# Side-chain swaps in a minibinder against a DUF6883 domain-containing protein

The target is a DUF6883 domain-containing protein from Methylobacterium.

Target sequence: MRDRVPPRIVPPAKLTDYLLRLDHPVGGSKAAFFQALGFSDSHLDVITAALIAHPDHNPVAEIERDRWGTRCVVRCRIRTPDGRDPCILTVWIVPPNETDVRLVTAYPDELR

Starting binder sequence: MIYTRQDIDDAMAAKADAVPEMFRRRLKGRKASSRELRELERTMLREMGAVYEAMVEENERAAA

Computed backbone of the complex, before any changes:
Amino acid sequence: MRDRVPPRIVPPAKLTDYLLRLDHPVGGSKAAFFQALGFSDSHLDVITAALIAHPDHNPVAEIERDRWGTRCVVRCRIRTPDGRDPCILTVWIVPPNETDVRLVTAYPDELR
Amino acid sequence: MIYTRQDIDDAMAAKADAVPEMFRRRLKGRKASSRELRELERTMLREMGAVYEAMVEENERAAA
């Protein structure tokens, strides 16, 4: 059997309405962070690809499984258009009885 | 049903975003050790699971 990778999904609304939305009352500083790295709300495919690839290039930092599904955090470097490739965390969920891995949030690793 | 799937997803994201802020305040400008980062991450995942469970159980109770 060939290896199968579960699809990773970054819902477009999470990008436009939150992670890249500069005037979001909670997430605006995240949007400023990502846009300063060269990500743009004009090219959602670039940030989508970077977020989807983040778990391919970095270890799972923490994982929890229970009857409500699987949740995990992936830490560190994300490939960015400006080449700084900073440390971030991406947070993913697989709900029960589903196979798609969905992005919950992403944020800079500012506490190190 | 009280909560939609979107409501539950939003609540989990809010928990995931709130936990790093809580740790930042506890640290008071000090850098987190590797152990503290793992504790933060475990706390985040636990809080996401807890809010998921609470909201699903409330939906189930309302549907009875």

All structures and effects on binding described here are computed predictions, presumably reasonable guesses but never measured.

## The second helix beside target Trp68

There is reason to expect that Glu53Asp, in the binder's second helix, makes binding weaker than in the starting design. Glu53 forms a salt bridge with target Arg67 and rests against target Trp68. The shorter aspartate keeps both contacts and adds a hydrogen bond to Trp68, so the contacts do not explain the loss. The swap is dropped.

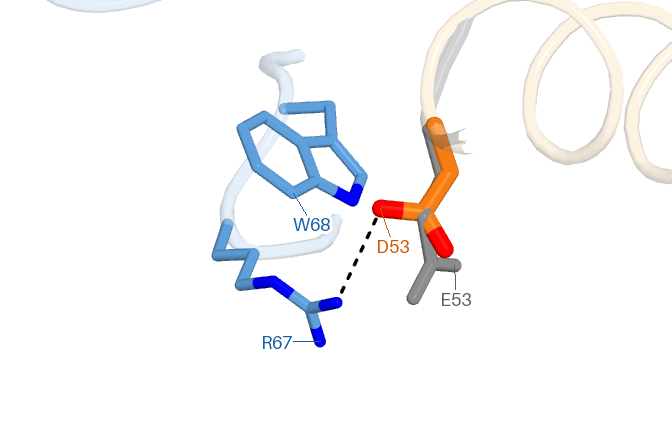
Glu53Asp beside target Arg67 and Trp68, with the old side chain in gray, the new one in orange and the target's residues in blue. Only one of the repeated predictions is pictured each time, with dashes for its possible hydrogen bonds; the description keeps to bonds found in a majority of the models.

In comparison to the starting design, the variant carrying Glu53His shows about the same predicted affinity. Histidine still lies against target Trp68 but gives up the salt bridge to target Arg67, which suggests that this charge pair contributes little. The starting sequence remains the best design so far.

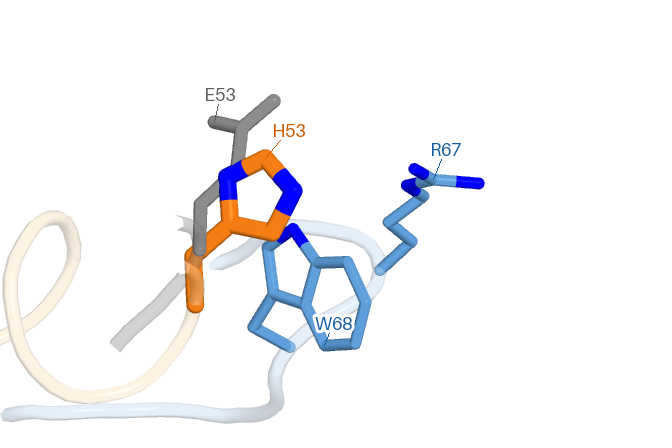
Glu53His beside target Arg67 and Trp68.

## The loop and first helix along the target's C-terminus

With Ala32Gln, in the loop between its helices, the binder is predicted to hold the target less avidly. Ala32 touches target Leu111 and shares a backbone-to-backbone hydrogen bond with it. Glutamine keeps the touch but loses the bond, while binder Leu27 parts from Leu111 and binder Lys31 and Leu37 part from target Arg112. The larger side chain probably keeps the loop from settling close to the target's tail. Ala32 stays.

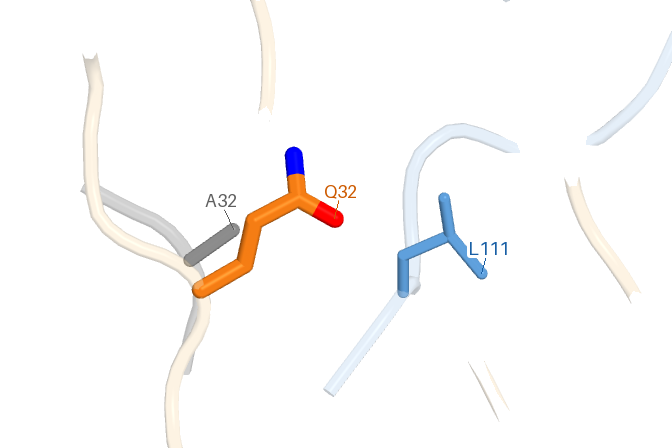
Ala32Gln next to target Leu111.

The computed verdict on Pro20Phe, in the binder's first helix, is improved binding. Proline contacts only target Tyr107, whereas the phenyl ring also reaches target Glu110 and Leu111. Nearby, binder Ala16 and Asp17 gain hydrogen bonds to Tyr107, although binder Glu41 loses contact with target Leu89. The ring plausibly covers more of this surface, and removing a proline may also let the helix take a more regular shape. The swap is carried forward.

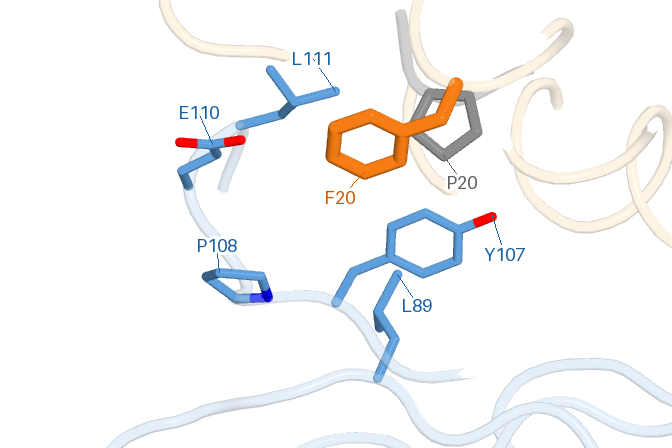
Pro20Phe among target Leu89, Tyr107, Pro108, Glu110 and Leu111.

Lys31Arg, in the binder's loop, is expected to make binding neither stronger nor weaker. Both long, positive side chains lie against target Arg112, so the local chemistry hardly changes. A distant contact between binder Tyr52 and target Ile93 disappears without evident cost. The swap is not kept.

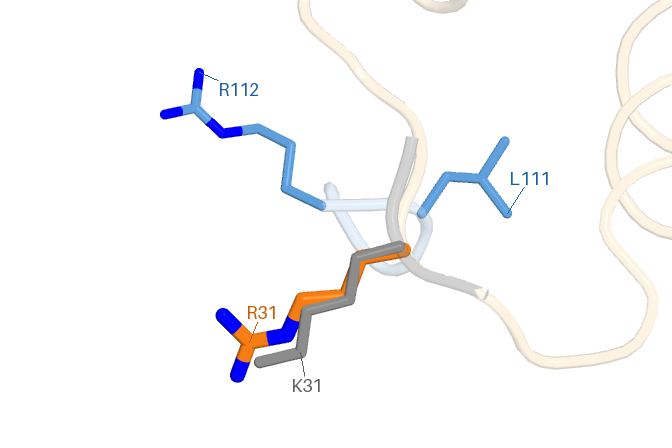
Lys31Arg near target Leu111 and Arg112.

## The polar patch at target Tyr18 and Lys30

Compared with the best design so far, the variant carrying Asp17Leu in the first helix and Leu37Asp in the second shows a large loss of predicted affinity. Asp17 forms a salt bridge with target Lys30, hydrogen bonds to target Tyr18 and Tyr107, and touches target Val26. Leucine has no polar group to offer and only grazes Tyr18 and Val26, and the hydrogen bond from binder Ala16 to Tyr107 goes too.

The new Asp37 trades contact with target Arg112 for a salt bridge to target Arg75, and binder Asp10 gains one to target Lys14, but these do not compensate. Losing the Asp17 network is a likely cause, though the two swaps are not tested separately. Neither is kept.

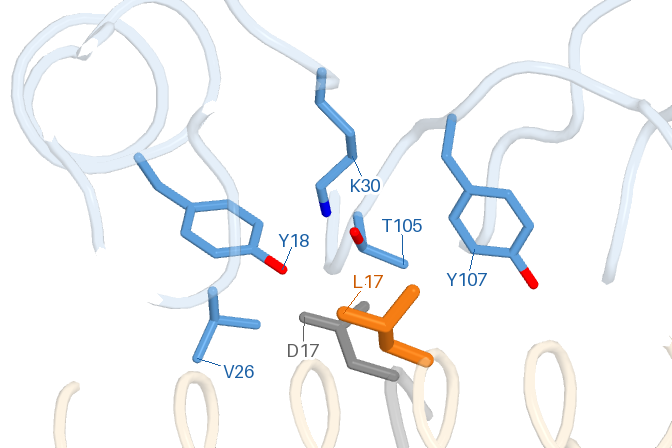
Asp17Leu with target Tyr18, Val26, Lys30, Thr105 and Tyr107.

With Asp17Ile and, in the second helix, Arg42Lys, the modelled binder holds the target far less avidly. Isoleucine leans on target Tyr18 but makes none of the aspartate's polar bonds, and binder Ala16 again loses its bond to target Tyr107. Lys42 stays against target Glu62 without the salt bridge that arginine makes. Either swap may contribute, but a second large loss with a hydrophobic residue at position 17 suggests that this patch prefers the carboxylate. Both are discarded.

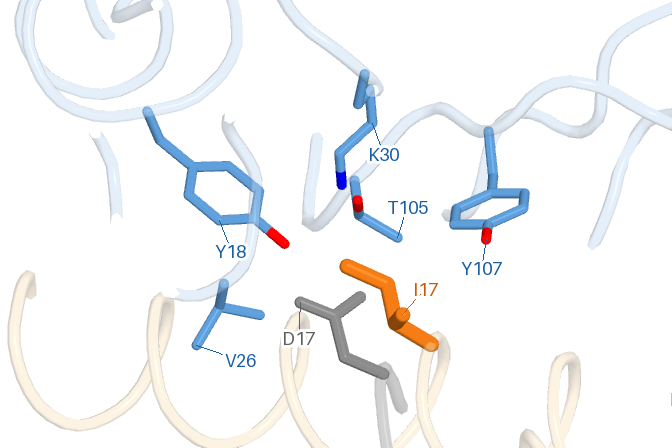
Asp17Ile with target Tyr18, Val26, Lys30, Thr105 and Tyr107.

## The middle of the second helix and the target's strands

For Leu37Met together with Leu45Lys, both in the second helix, the predicted verdict is much worse binding. Leu45 sits across the target's strands, touching Glu62, Ile63, Glu64, Arg71, Cys72 and Val73. Lysine forms salt bridges with the two glutamates and keeps a backbone hydrogen bond to Arg71, but of the close packing only that with Val73 remains. Met37 shifts from target Arg112 to target Asp109 and Leu111.

One reading is that new charge pairs cannot replace a well-fitted leucine, although the swap at position 37 may share the blame. Both leucines stay.

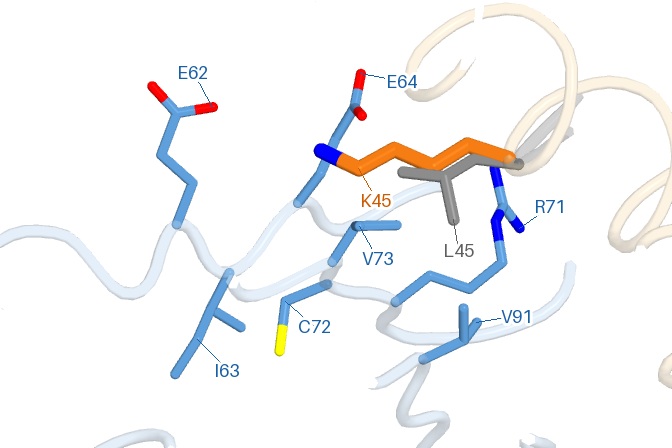
Leu45Lys with target Glu62, Ile63, Glu64, Arg71, Cys72, Val73 and Val91.

There is reason to expect that Glu41Asn, a helical turn from binder Leu45, leaves binding about as strong as before. Glu41 touches target Glu62 and Val73 and has mixed electrostatics, forming a salt bridge with target Arg75 while lying close to the like charge of Glu62. Neutral asparagine keeps the packing and removes both attraction and repulsion, which may roughly cancel. Elsewhere, binder Ser34 gains a hydrogen bond to target Arg112, while binder Ala16 and Asp17 lose theirs to target Tyr107. The swap is not adopted.

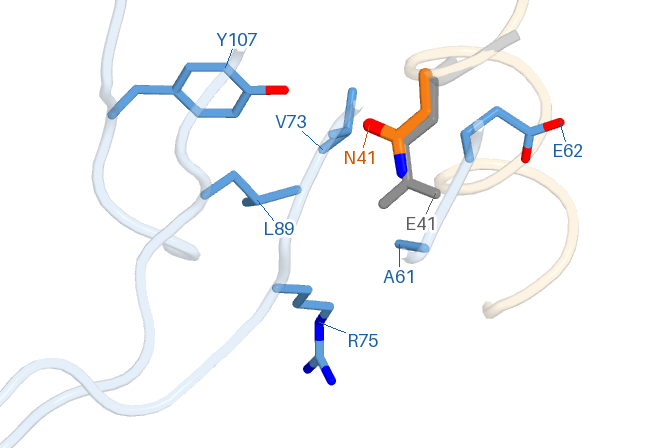
Glu41Asn among target Ala61, Glu62, Val73, Arg75, Leu89 and Tyr107.

In comparison to the best design so far, the binder carrying Glu41Met shows a gain in predicted affinity. Methionine also removes the charge and keeps contact with target Glu62 and Val73, but it additionally reaches target Ala61. Binder Ala32 gains a backbone hydrogen bond to target Arg112, and binder Leu37 meets target Arg75. Since asparagine brings no gain, the benefit probably depends on the longer nonpolar side chain as well as any relief of repulsion. Met41 is carried forward with Phe20.

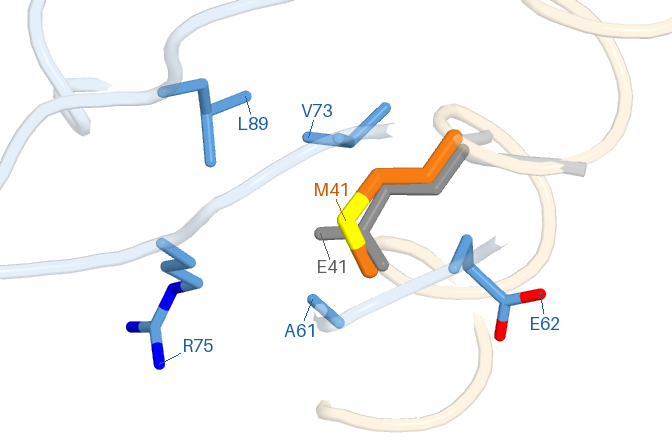
Glu41Met among target Ala61, Glu62, Val73, Arg75 and Leu89.

With Leu40Met at the neighboring position, the binder is predicted to hold the target much as before. Leucine only brushes target Leu111, and methionine makes fuller contact with it. Other binder residues already cover Leu111, which may be why more contact adds little. Leu40 is retained.

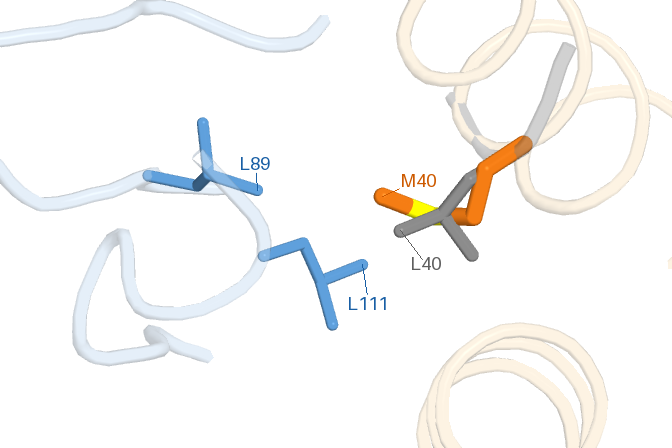
Leu40Met near target Leu89 and Leu111.

## The target-facing sides of both helices

The computed verdict on Asp17Tyr, alone in the first helix, is much worse binding. The variant cannot be placed reliably on the target, so its contacts are unknown. A bulky, neutral ring cannot reproduce the aspartate's salt bridge to target Lys30, and it probably fits poorly between target Tyr18 and Tyr107. This single swap supports the importance of Asp17 suggested by the paired swaps, and the aspartate stays.

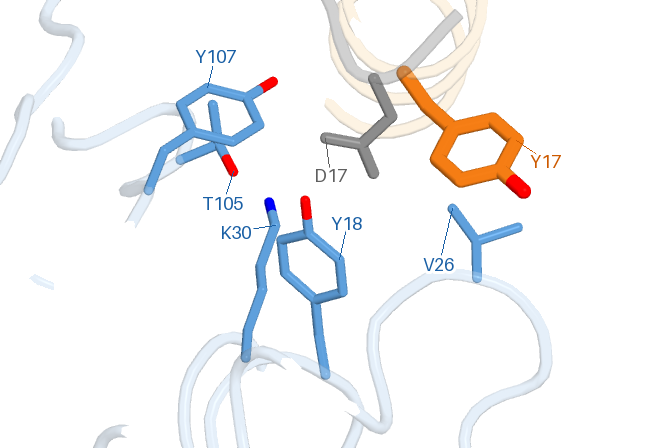
Asp17Tyr, with the variant laid onto the earlier design's pose, beside target Tyr18, Val26, Lys30, Thr105 and Tyr107.

Met48Glu, in the second helix, is expected to make binding far weaker. Methionine nestles against target Arg71, Val91 and Val104. Glutamate leaves the valines and only skims Arg71, forming no salt bridge despite the opposite charge. Farther away, binder Ala32 and Leu37 lose contacts with the target's tail. The valines appear to need a nonpolar partner, and burying a carboxylate beside them would be costly. The swap is rejected.

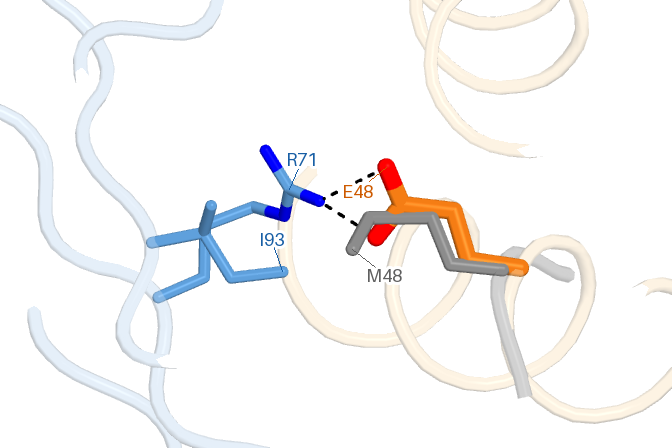
Met48Glu, with the old binder laid onto the new pose, beside target Arg71 and Ile93.

Relative to the best design so far, the variant carrying Ser34Thr shows essentially no change in computed affinity. At the start of the second helix, serine makes only glancing contact with target Arg112, whereas threonine forms a hydrogen bond to it. That arginine ends the target chain and may be mobile and exposed to water, which would make the bond worth little. Ser34 stays.

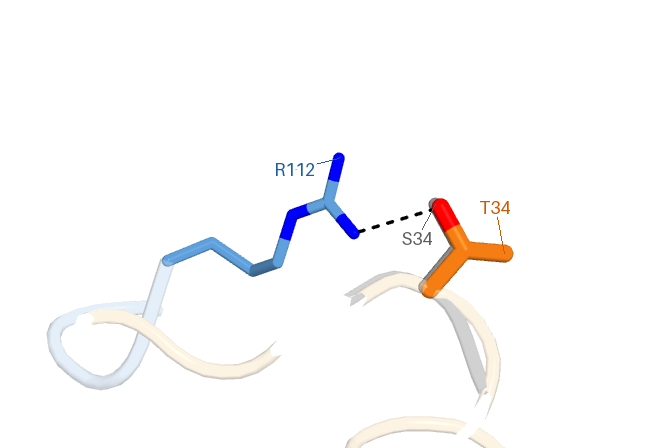
Ser34Thr beside target Arg112.

With Arg38Asn and Met48Gly, both in the second helix, the binder is predicted to hold the target far less avidly. Asparagine loses the salt bridge from Arg38 to target Glu62 and scarcely reaches that residue. Glycine has no side chain to cover target Val91 and Val104, and it also tends to destabilize helices. Binder Arg24, Ala32 and Leu37 lose contacts with the target's tail as well. The result fits the need for Met48 seen with glutamate, though the lost salt bridge may add to the cost. Neither swap is kept.

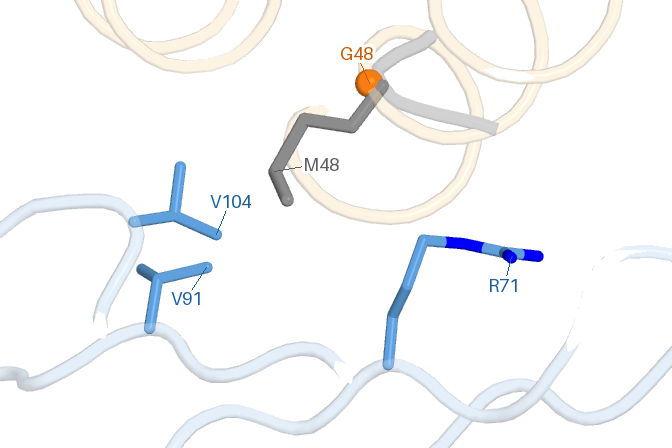
Met48Gly with target Arg71, Val91 and Val104.

## The flanks of the interface

The predicted verdict on Lys31Arg, now tried with Met41 in place, is steady binding. Arginine keeps the loop's contact with target Arg112 and this time adds a hydrogen bond to its backbone. As with Ser34Thr, an extra bond to this terminal residue seems to matter little. Lys31 is retained.

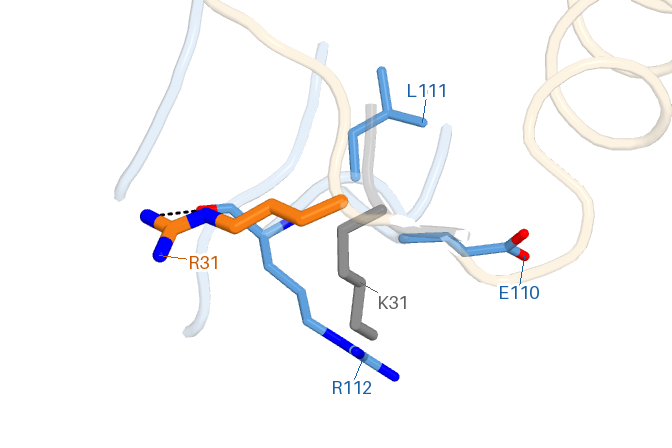
Lys31Arg near target Glu110, Leu111 and Arg112.

There is reason to expect that Met12Leu in the first helix and Glu53Lys in the second together make binding stronger. Met12 rests against target Ile93, while leucine only lightly touches target Ile93 and Val104. In the best design so far, Glu53 lies against target Trp68 and hydrogen bonds to it, and lysine keeps the contact without the bond. Binder Ala13 gains contact with target Tyr18, and binder Tyr52 loses contact with target Pro95.

These contacts do not clearly explain the gain, and neither swap can be credited alone. Both are carried forward.

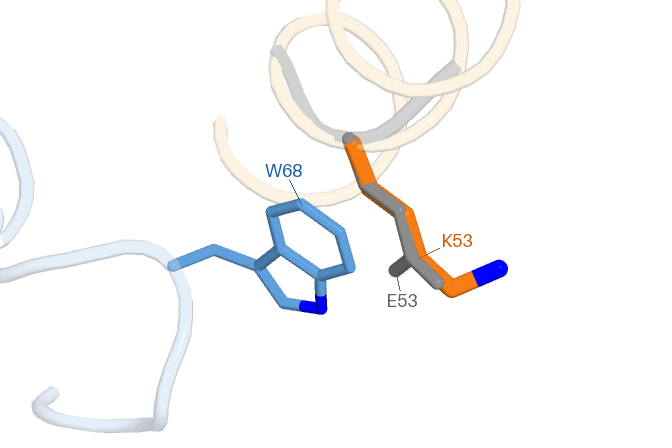
Glu53Lys beside target Trp68.

Compared with this new best design so far, the variant carrying Leu40Pro shows a loss of predicted affinity. Leucine's slight contact with target Leu111 gives way to no consistent contact at all. Binder Phe20, Lys31 and Met44 gain contacts, but the salt bridge from binder Arg24 to target Glu110 is lost, along with the bond from binder Ala32 to target Arg112 and the contact of binder Leu37 with target Arg75. Because methionine is tolerated here, the likely problem is that proline distorts the second helix. The swap is dropped.

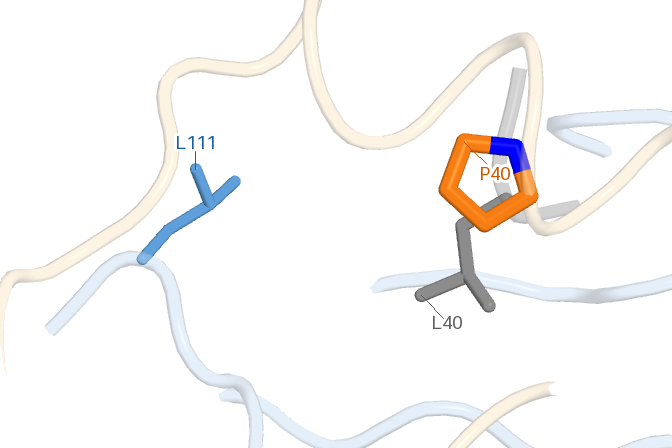
Leu40Pro near target Leu111.

With Val56Thr, late in the second helix, the modelled binder may well hold the target just as before. Threonine has nearly the shape of valine and lies against target Trp68 as valine does, with no new bond to the target from its hydroxyl. Val56 stays.

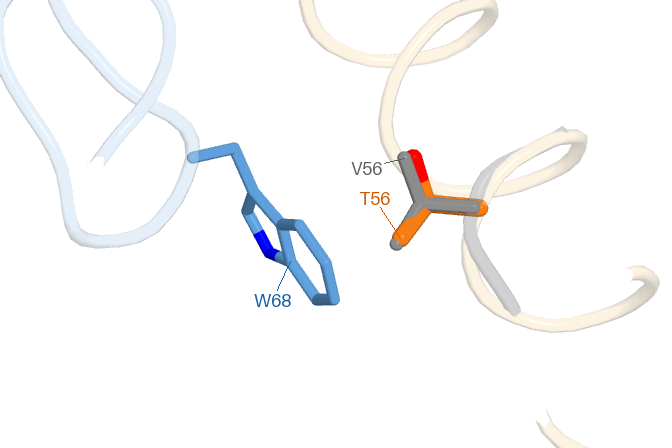
Val56Thr beside target Trp68.

## The whole interface

The best design overall carries Met12Leu, Pro20Phe, Glu41Met and Glu53Lys. It is predicted to bind far better than the starting design, and its interface is modelled with confidence.

Final binder sequence: MIYTRQDIDDALAAKADAVFEMFRRRLKGRKASSRELRELMRTMLREMGAVYKAMVEENERAAA

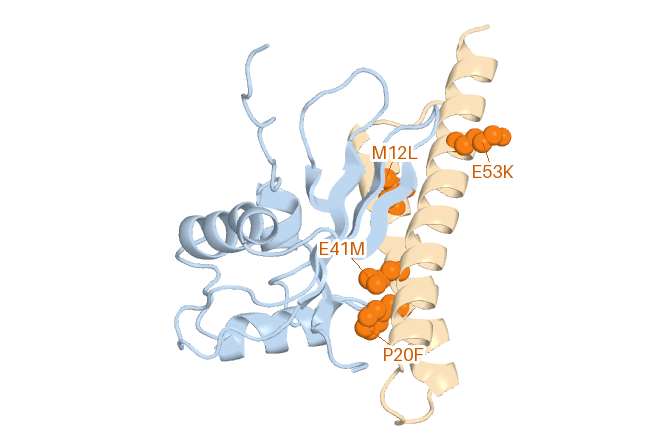
The whole final complex, with the target in pale blue, the binder in pale orange and the side chains that differ from the start as orange spheres.

The predictions favor a binder that combines a polar anchor with broad nonpolar packing. The anchor is Asp17, whose short acidic side chain suits target Lys30, Tyr18 and Tyr107. Beside it, a large aromatic residue at position 20 spans target Tyr107, Glu110 and Leu111. Along the second helix, the favored side chains are hydrophobic: Met41 against target Ala61 and Val73, Met48 against target Val91 and Val104, and probably Leu45 between them, though it is tested only in a paired swap. In the loop, small Ala32 appears to allow backbone pairing with target Leu111.

Binder positions 31, 34, 40 and 56 accept similar side chains with little predicted effect. Position 53 needs no negative charge, since histidine is tolerated and lysine is favored together with Leu12, whereas aspartate does worse.

The predictions argue against hydrophobic or bulky residues at position 17, glutamate or glycine at 48, glutamine at 32, proline at 40 and probably lysine at 45. Extra salt bridges and hydrogen bonds bring no dependable gain, so they are a poor reason to give up the Asp17 network or the nonpolar contacts along the target's strands.